# Fitting a nanobody to a helix of an archaeal LysR-type protein

An aspartate sits in the middle of a helical patch, its negative charge flanked by the aromatic rings of a tyrosine and a phenylalanine. This patch belongs to our target, an HTH lysR-type domain-containing protein from Euryarchaeota.

Target sequence: MHLRFNCRFWIENEKGKYVLGEGSFILLKEIEKTGSLSKAAENLGMSYSYAWRKIKKIENVVKNRIVESHRGGREKGQTLLTDYGKDLLFLYKKLDEKIKDLKLDEQIINR

Starting nanobody (VHH): QVQLVESGGGLVQPGRSLRLSCAASGYSEDLRFMAWYRQAPGKQRELVASISKSGLISYADSVKGRFTISRDNGKNTVYLQMNSLKPEDTAVYYCNVVLSNYWGQGTQVTVSS

The predicted pose of the binder on its target:
Amino acid sequence: MHLRFNCRFWIENEKGKYVLGEGSFILLKEIEKTGSLSKAAENLGMSYSYAWRKIKKIENVVKNRIVESHRGGREKGQTLLTDYGKDLLFLYKKLDEKIKDLKLDEQIINR
Amino acid sequence: QVQLVESGGGLVQPGRSLRLSCAASGYSEDLRFMAWYRQAPGKQRELVASISKSGLISYADSVKGRFTISRDNGKNTVYLQMNSLKPEDTAVYYCNVVLSNYWGQGTQVTVSS
């Protein structure tokens, strides 16, 4: 039997409150890809209301918008990431890269 | 290809201020996070401050309250206001685009009587 390390990680604010983890990262990436909150939710197998609440929870913690809607409201037209939302994606990706650089699975598997 | 040009370094007495500038040019991608690093002789390069396009800022503990990072997104320029300078701040200061290999040439800051 081969064993390997794994981890879960997330971004917090300076007060230790949760901001962005893997599930929220995937949702924001899908919004960026599709330009639509409803399409992103559909592609990820989550309800629109659940996806919307995940977004609003983050925004309440960071006191900033991470998405914006254009023409026709939240469920119509485009949903795009704000610069703040893009910055959060960048930070999570940077953290993910640093975790991968630890090579946790290679340290165990190579034995 | 991104080019980074630092300016504003010099020789100053302890307790004085300097303002560093870093102008970015020649790029084709979004410069999302920009940072200042410094390297004193014989020491490893260390992060001083970083700023994102949306204004997310971080500082090294050694400079908090004394240094202020800012940026002008329209000019792709980042600034470092360095107040209450100490001899320990003596270093070459480098500008960097985070997640890239683009570094400026550095600007020397010397804090000495």

Nothing here is measured: every structure and every effect on binding comes from a structure prediction model. Residues are numbered sequentially along each chain, without an antibody numbering scheme.

The aspartate is target Asp87. At the start, it meets the binder's Arg32 and Phe33 in CDR1, the first binding loop, and Ser52 and Ser54 in CDR2. In CDR3, binder Val98 and Leu99 rest on target Phe90. Each design is made from, and compared with, the best one so far, called the parent.

## Design 1: Positions 33 and 54

Changing the binder's phenylalanine 33 to leucine and serine 54 to isoleucine sends computed binding sharply down. In the parent, Phe33 lies against target Asp87, Phe90 and Leu91, while Ser54 touches target Asp83 and Tyr84 and hydrogen-bonds to Asp87. The model cannot place the variant reliably. A lost aromatic surface or crowding by isoleucine could be responsible, and neither change is kept.

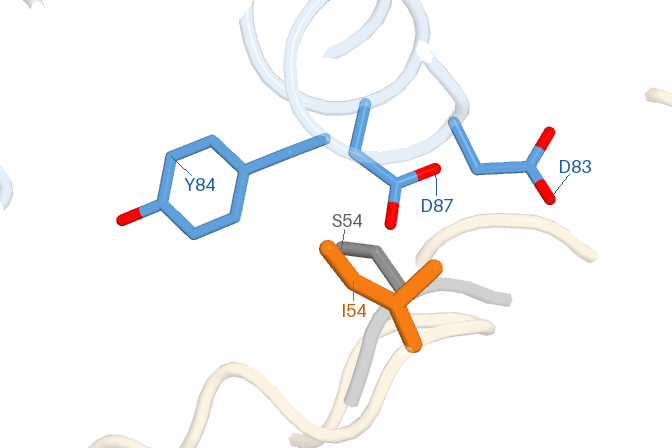
Serine 54 to isoleucine, with the old side chain in gray, the new one in orange, and target Asp83, Tyr84 and Asp87 in blue. Each close-up shows one of several predicted models, with close polar atoms joined by dashes; the text goes by what most predictions agree on, which may be fewer bonds.

## Design 2: Position 32

With arginine 32 changed to tryptophan, the nanobody is much less likely to bind, by the model. Arg32 forms salt bridges with target Asp83 and Asp87, hydrogen-bonds to the Asp83 backbone, and lies along Lys86 and Phe90. Tryptophan offers bulk but no positive charge for the aspartates, which may be why no convincing complex emerges. Arginine stays.

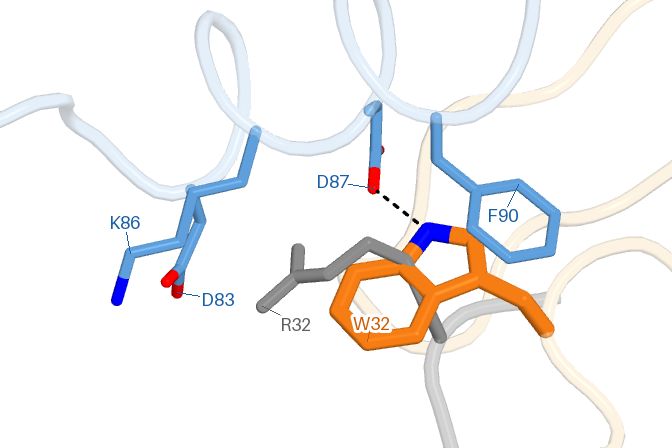
Arginine 32 to tryptophan, beside target Asp83, Lys86, Asp87 and Phe90.

## Design 3: Positions 54 and 56

Serine 54 to aspartate, together with leucine 56 to valine, lowers computed binding greatly. The binder's placement becomes uncertain, so we reason from the parent, which stands. Aspartate would put a negative charge beside target Asp87, and the shorter valine might lose Leu56's contact with target Tyr84.

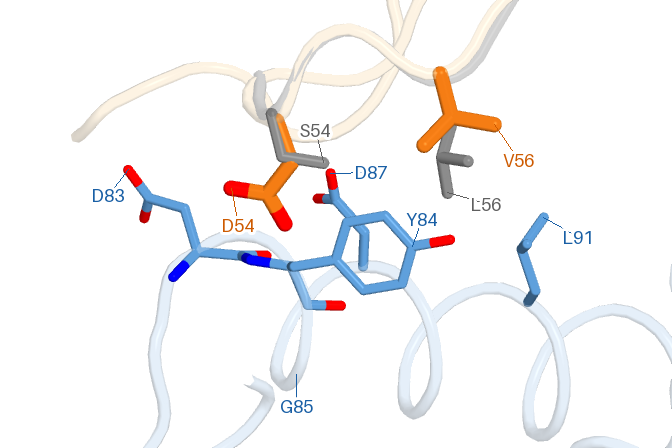
Serine 54 to aspartate and leucine 56 to valine, overlaid on the parent's pose with target Asp83, Tyr84, Gly85, Asp87 and Leu91.

## Design 4: Positions 52 and 54

This design changes serine 52 to methionine and serine 54 to arginine, and computed binding falls steeply. Both serines hydrogen-bond to target Asp87 in the parent, whereas the variant has no dependable docked position. Arginine might seem suited to an acidic partner, but long side chains probably fit poorly where CDR2 approaches the helix so closely. The serines remain.

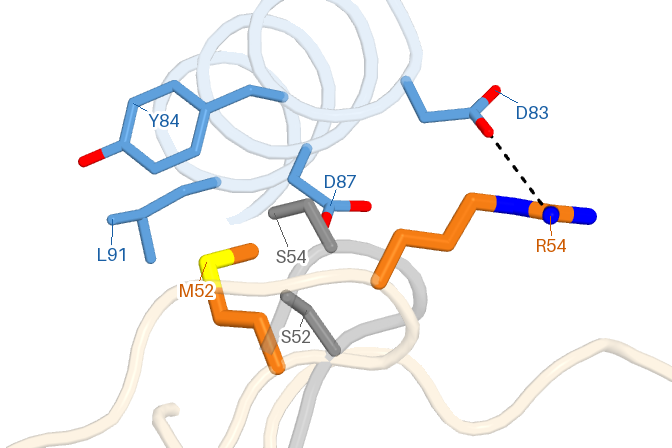
Serine 52 to methionine and serine 54 to arginine, near target Asp83, Tyr84, Asp87 and Leu91.

## Design 5: Position 55

Changing glycine 55 to asparagine leaves computed binding about level. This CDR2 glycine only grazes target Asp87, and asparagine makes no consistent contact, so there seems little to gain or lose. The parent is retained.

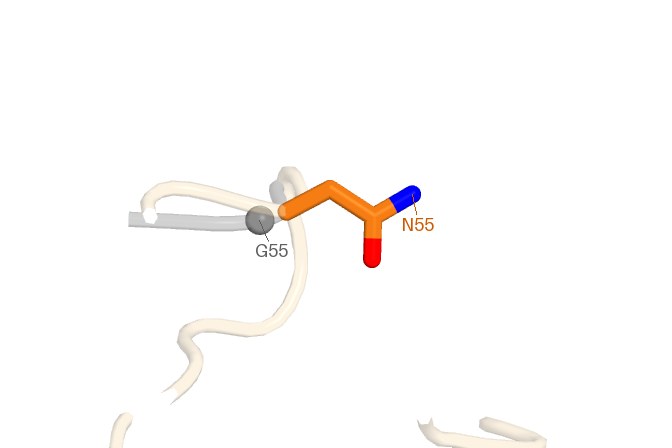
Glycine 55 to asparagine, with no target residue near enough to draw.

## Design 6: Positions 54 and 56

Pairing serine 54 to aspartate with leucine 56 to proline makes binding far less likely, by the model. No trustworthy complex is predicted, and the pair is dropped. Repulsion from target Asp87 would fit both this result and design 3, although proline could also distort CDR2 by restricting its backbone.

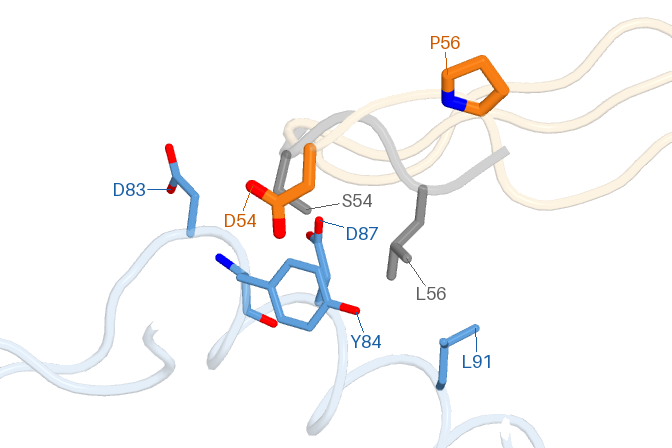
Serine 54 to aspartate and leucine 56 to proline, overlaid on the parent's pose with target Asp83, Tyr84, Asp87 and Leu91.

## Design 7: Position 52

When serine 52 changes to tyrosine, computed binding goes down a long way. The model finds no clear seat for the binder. Tyrosine has a hydroxyl too, but carries it beyond a large ring, probably too far out to reproduce serine's hydrogen bond to target Asp87. Serine is kept.

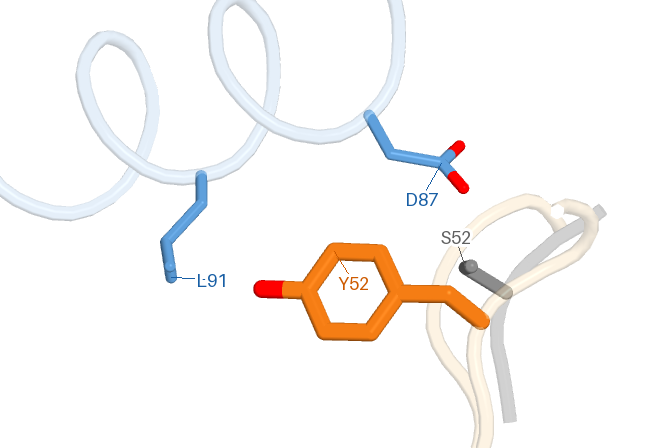
Serine 52 to tyrosine, next to target Asp87 and Leu91.

## Design 8: Positions 33 and 53

Phenylalanine 33 to glycine, combined with lysine 53 to tyrosine, brings a large drop in computed binding. Glycine removes the ring that covers target Phe90 and Leu91, while tyrosine replaces a positive side chain lying against target Asp83. Either could explain why the model cannot settle on an arrangement. Both are discarded.

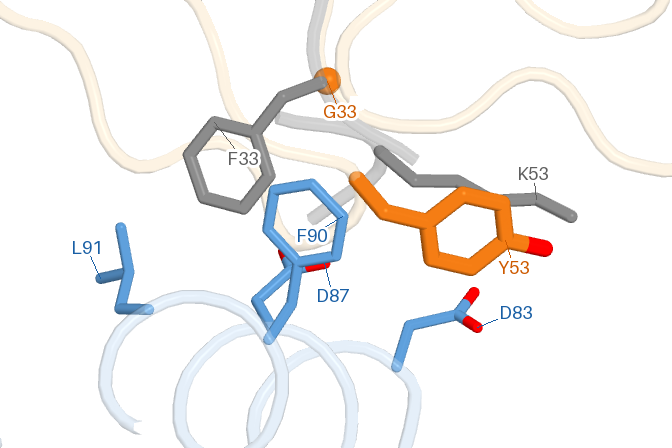
Phenylalanine 33 to glycine and lysine 53 to tyrosine, overlaid on the parent's pose with target Asp83, Asp87, Phe90 and Leu91.

## Design 9: Position 98

With valine 98 changed to tryptophan, computed binding goes up. Valine in CDR3 touches target Phe90 and Lys94, whereas tryptophan lies against Phe90 and Leu91. Its broad ring plausibly covers this hydrophobic patch better, even though binder Leu99 loses its own contact with Phe90. This design becomes the parent.

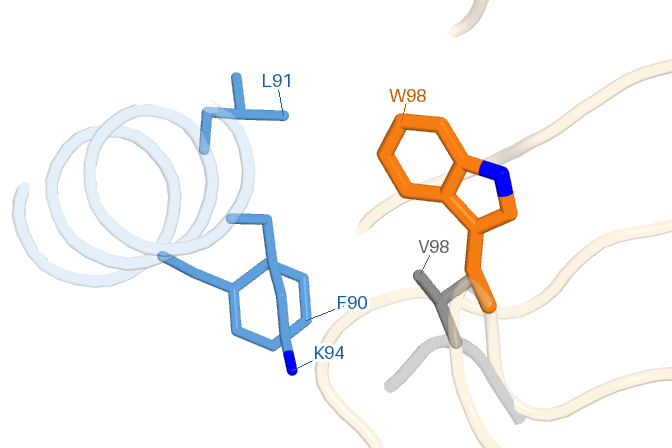
Valine 98 to tryptophan, with target Phe90, Leu91 and Lys94.

## Design 10: Positions 32 and 56

Changing arginine 32 to aspartate and leucine 56 to histidine drives computed binding far down. The binder has no reliable predicted position, and the parent stands. Reversing the charge that faces target Asp83 and Asp87 is a likely cause, but a more polar side chain against target Tyr84 may contribute.

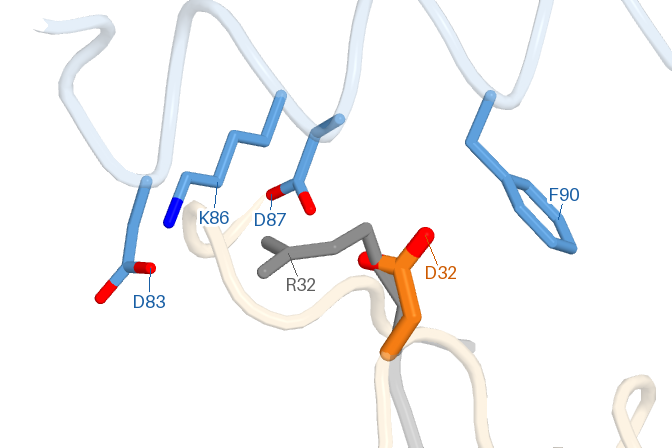
Arginine 32 to aspartate, overlaid on the parent's pose with target Asp83, Lys86, Asp87 and Phe90.

## Design 11: Position 53

Lysine 53 to arginine gives a design about as likely to bind as its parent, by the model. Lysine rests against target Asp83, and arginine forms a salt bridge with it. The attraction may be offset by the cost of taking water away from the charges. The change is not carried forward.

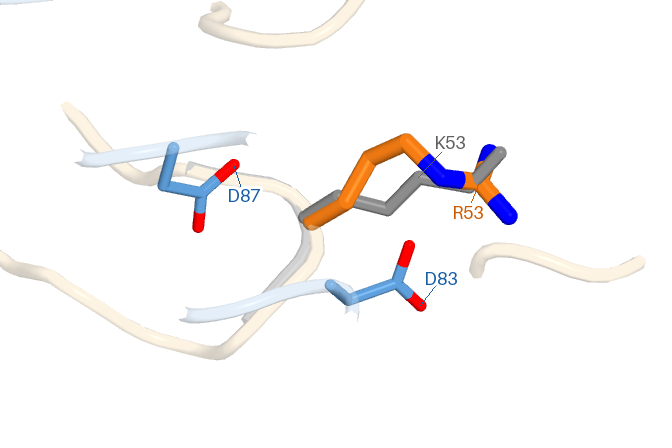
Lysine 53 to arginine, near target Asp83 and Asp87.

## Design 12: Positions 56 and 99

Leucine 56 to isoleucine, together with leucine 99 to aspartate, makes binding more likely, by the model. Ile56 keeps the contact with target Tyr84 and also reaches Leu91, so its different branching may suit this surface. Leu99 touches target Lys94 in the parent, but Asp99 has no lasting contact, so there is no salt bridge to credit. The effects cannot be separated, and both changes enter the new parent.

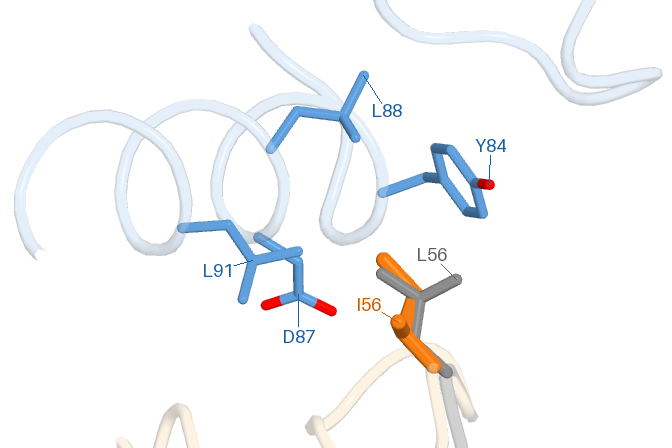
Leucine 56 to isoleucine, among target Tyr84, Asp87, Leu88 and Leu91.

## Design 13: Position 32

When arginine 32 changes to lysine, computed binding drops heavily. The positive charge is preserved, yet the model no longer docks the binder with confidence. Taken with the tryptophan and aspartate variants, this suggests that geometry matters as well: arginine's flat, forked guanidinium group can span target Asp83 and Asp87 in a way that lysine's amine may not. Arg32 remains.

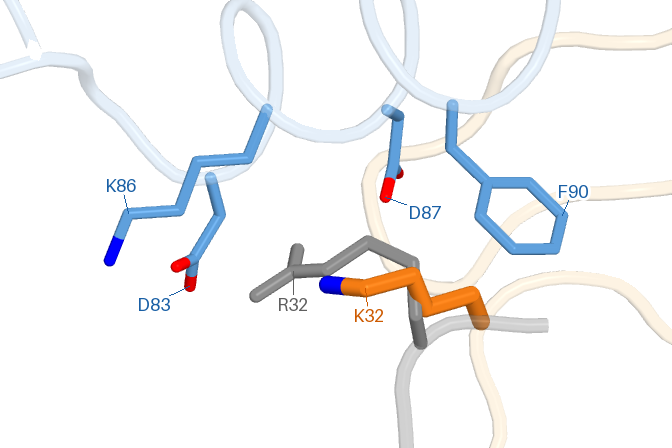
Arginine 32 to lysine, beside target Asp83, Lys86, Asp87 and Phe90.

## Design 14: Position 100

Changing serine 100 to glycine raises computed binding. Neither residue keeps a contact with the target. Elsewhere, binder Asp99 comes to rest on target Phe90, and binder Arg32 loses its packing against target Asp87 while keeping the salt bridge. These shifts do not clearly explain the gain, though glycine may let CDR3 settle differently. This design is now the parent.

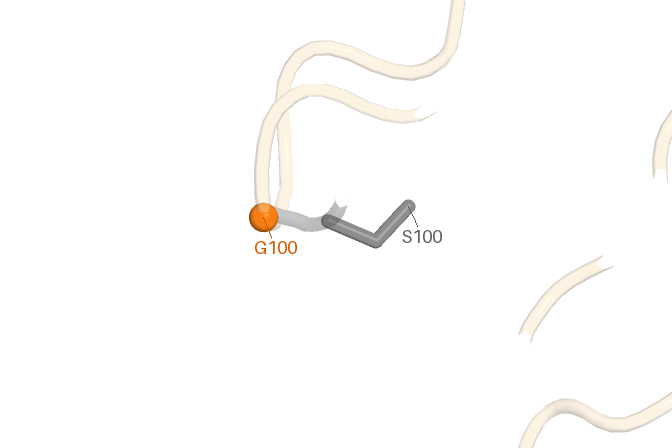
Serine 100 to glycine, with no target residue within drawing range.

## Design 15: Position 53

Lysine 53 to arginine, made in the current parent, has little effect on computed binding. Arginine keeps the contact with target Asp83 and adds a salt bridge to it. As in design 11, an extra interaction in the structure need not bring a net benefit. Lysine stays.

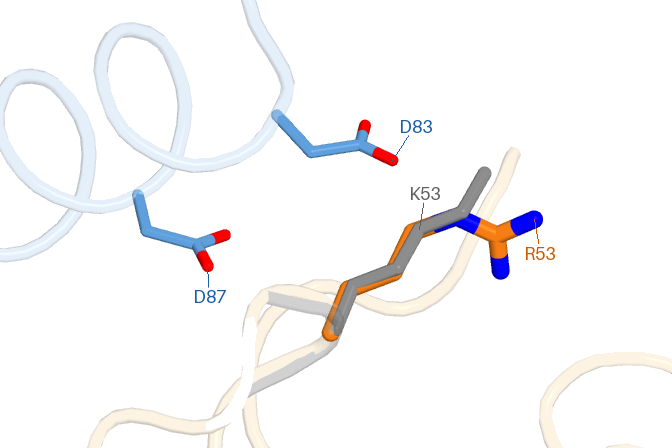
Lysine 53 to arginine, alongside target Asp83 and Asp87.

## Design 16: Position 54

With serine 54 changed to alanine, computed binding holds roughly steady. Alanine loses the side-chain hydrogen bond to target Asp87, but keeps the backbone hydrogen bond and still nestles against Asp83 and Tyr84. The hydroxyl therefore looks dispensable. Small size may matter more, although isoleucine, aspartate and arginine appear here only alongside other changes. The parent keeps serine.

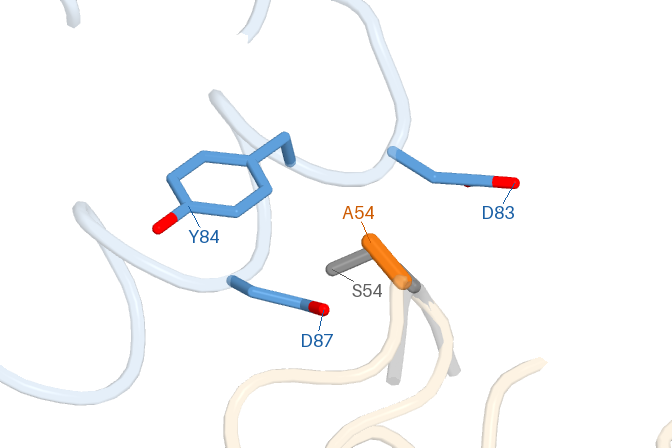
Serine 54 to alanine, with target Asp83, Tyr84 and Asp87.

## Design 17: Position 99

Aspartate 99 to glutamine leaves the nanobody about equally likely to bind, by the model. Both side chains lean on target Phe90, which suggests that the negative charge is not needed here. The parent is unchanged.

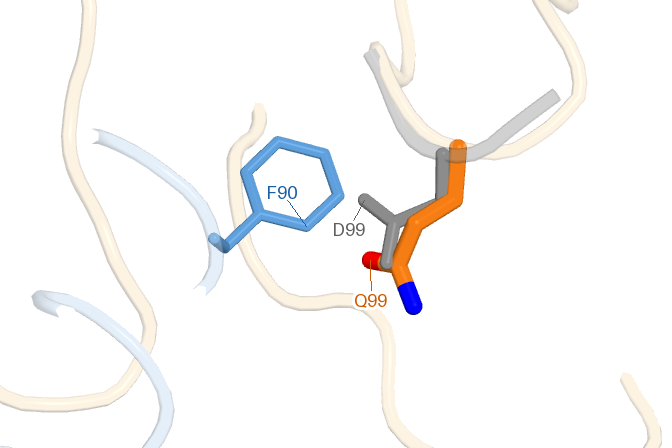
Aspartate 99 to glutamine, next to target Phe90.

## The resulting nanobody

Design 14 is the best overall, carrying leucine 56 to isoleucine, valine 98 to tryptophan, leucine 99 to aspartate and serine 100 to glycine. By the model, it is far more likely to bind than the starting nanobody, though confidence in its predicted interface is moderate.

Final sequence: QVQLVESGGGLVQPGRSLRLSCAASGYSEDLRFMAWYRQAPGKQRELVASISKSGIISYADSVKGRFTISRDNGKNTVYLQMNSLKPEDTAVYYCNVWDGNYWGQGTQVTVSS

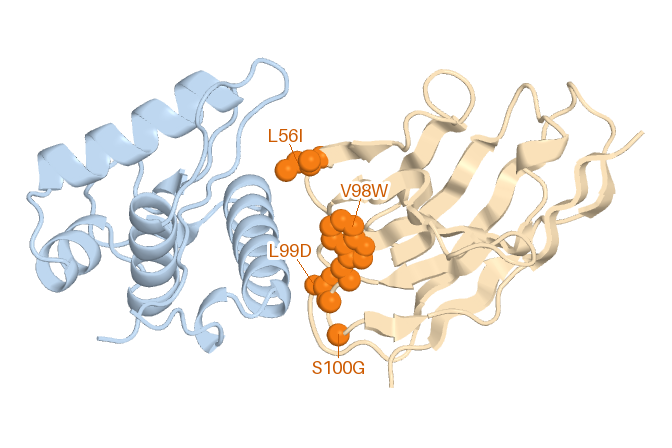
The whole final complex, with the target in pale blue, the binder in pale orange, and side chains that differ from the start as orange spheres.

## What this target wants

At the acidic part of the site, the predictions favor arginine at binder position 32, bridging target Asp83 and Asp87, and serine at 52, hydrogen-bonding to Asp87. Binder position 54 suits a small residue, serine or alanine, with its backbone bonded to that same aspartate. Lysine and arginine serve about equally at 53.

On the hydrophobic part, the favored design keeps binder Phe33 against target Phe90 and Leu91, and sets binder Ile56 against target Tyr84 and Leu91, though neither position is tested alone. In CDR3, the predictions favor tryptophan at 98, whose contact with target Phe90 persists in the final complex, and glycine at 100, whose effect seems indirect. Position 99 accepts aspartate or glutamine.

The predictions argue against replacing binder Arg32, even with lysine, and against bulk at 52. With less certainty, because those changes come in pairs, they also argue against large or charged residues at 54 and against removing the ring at 33.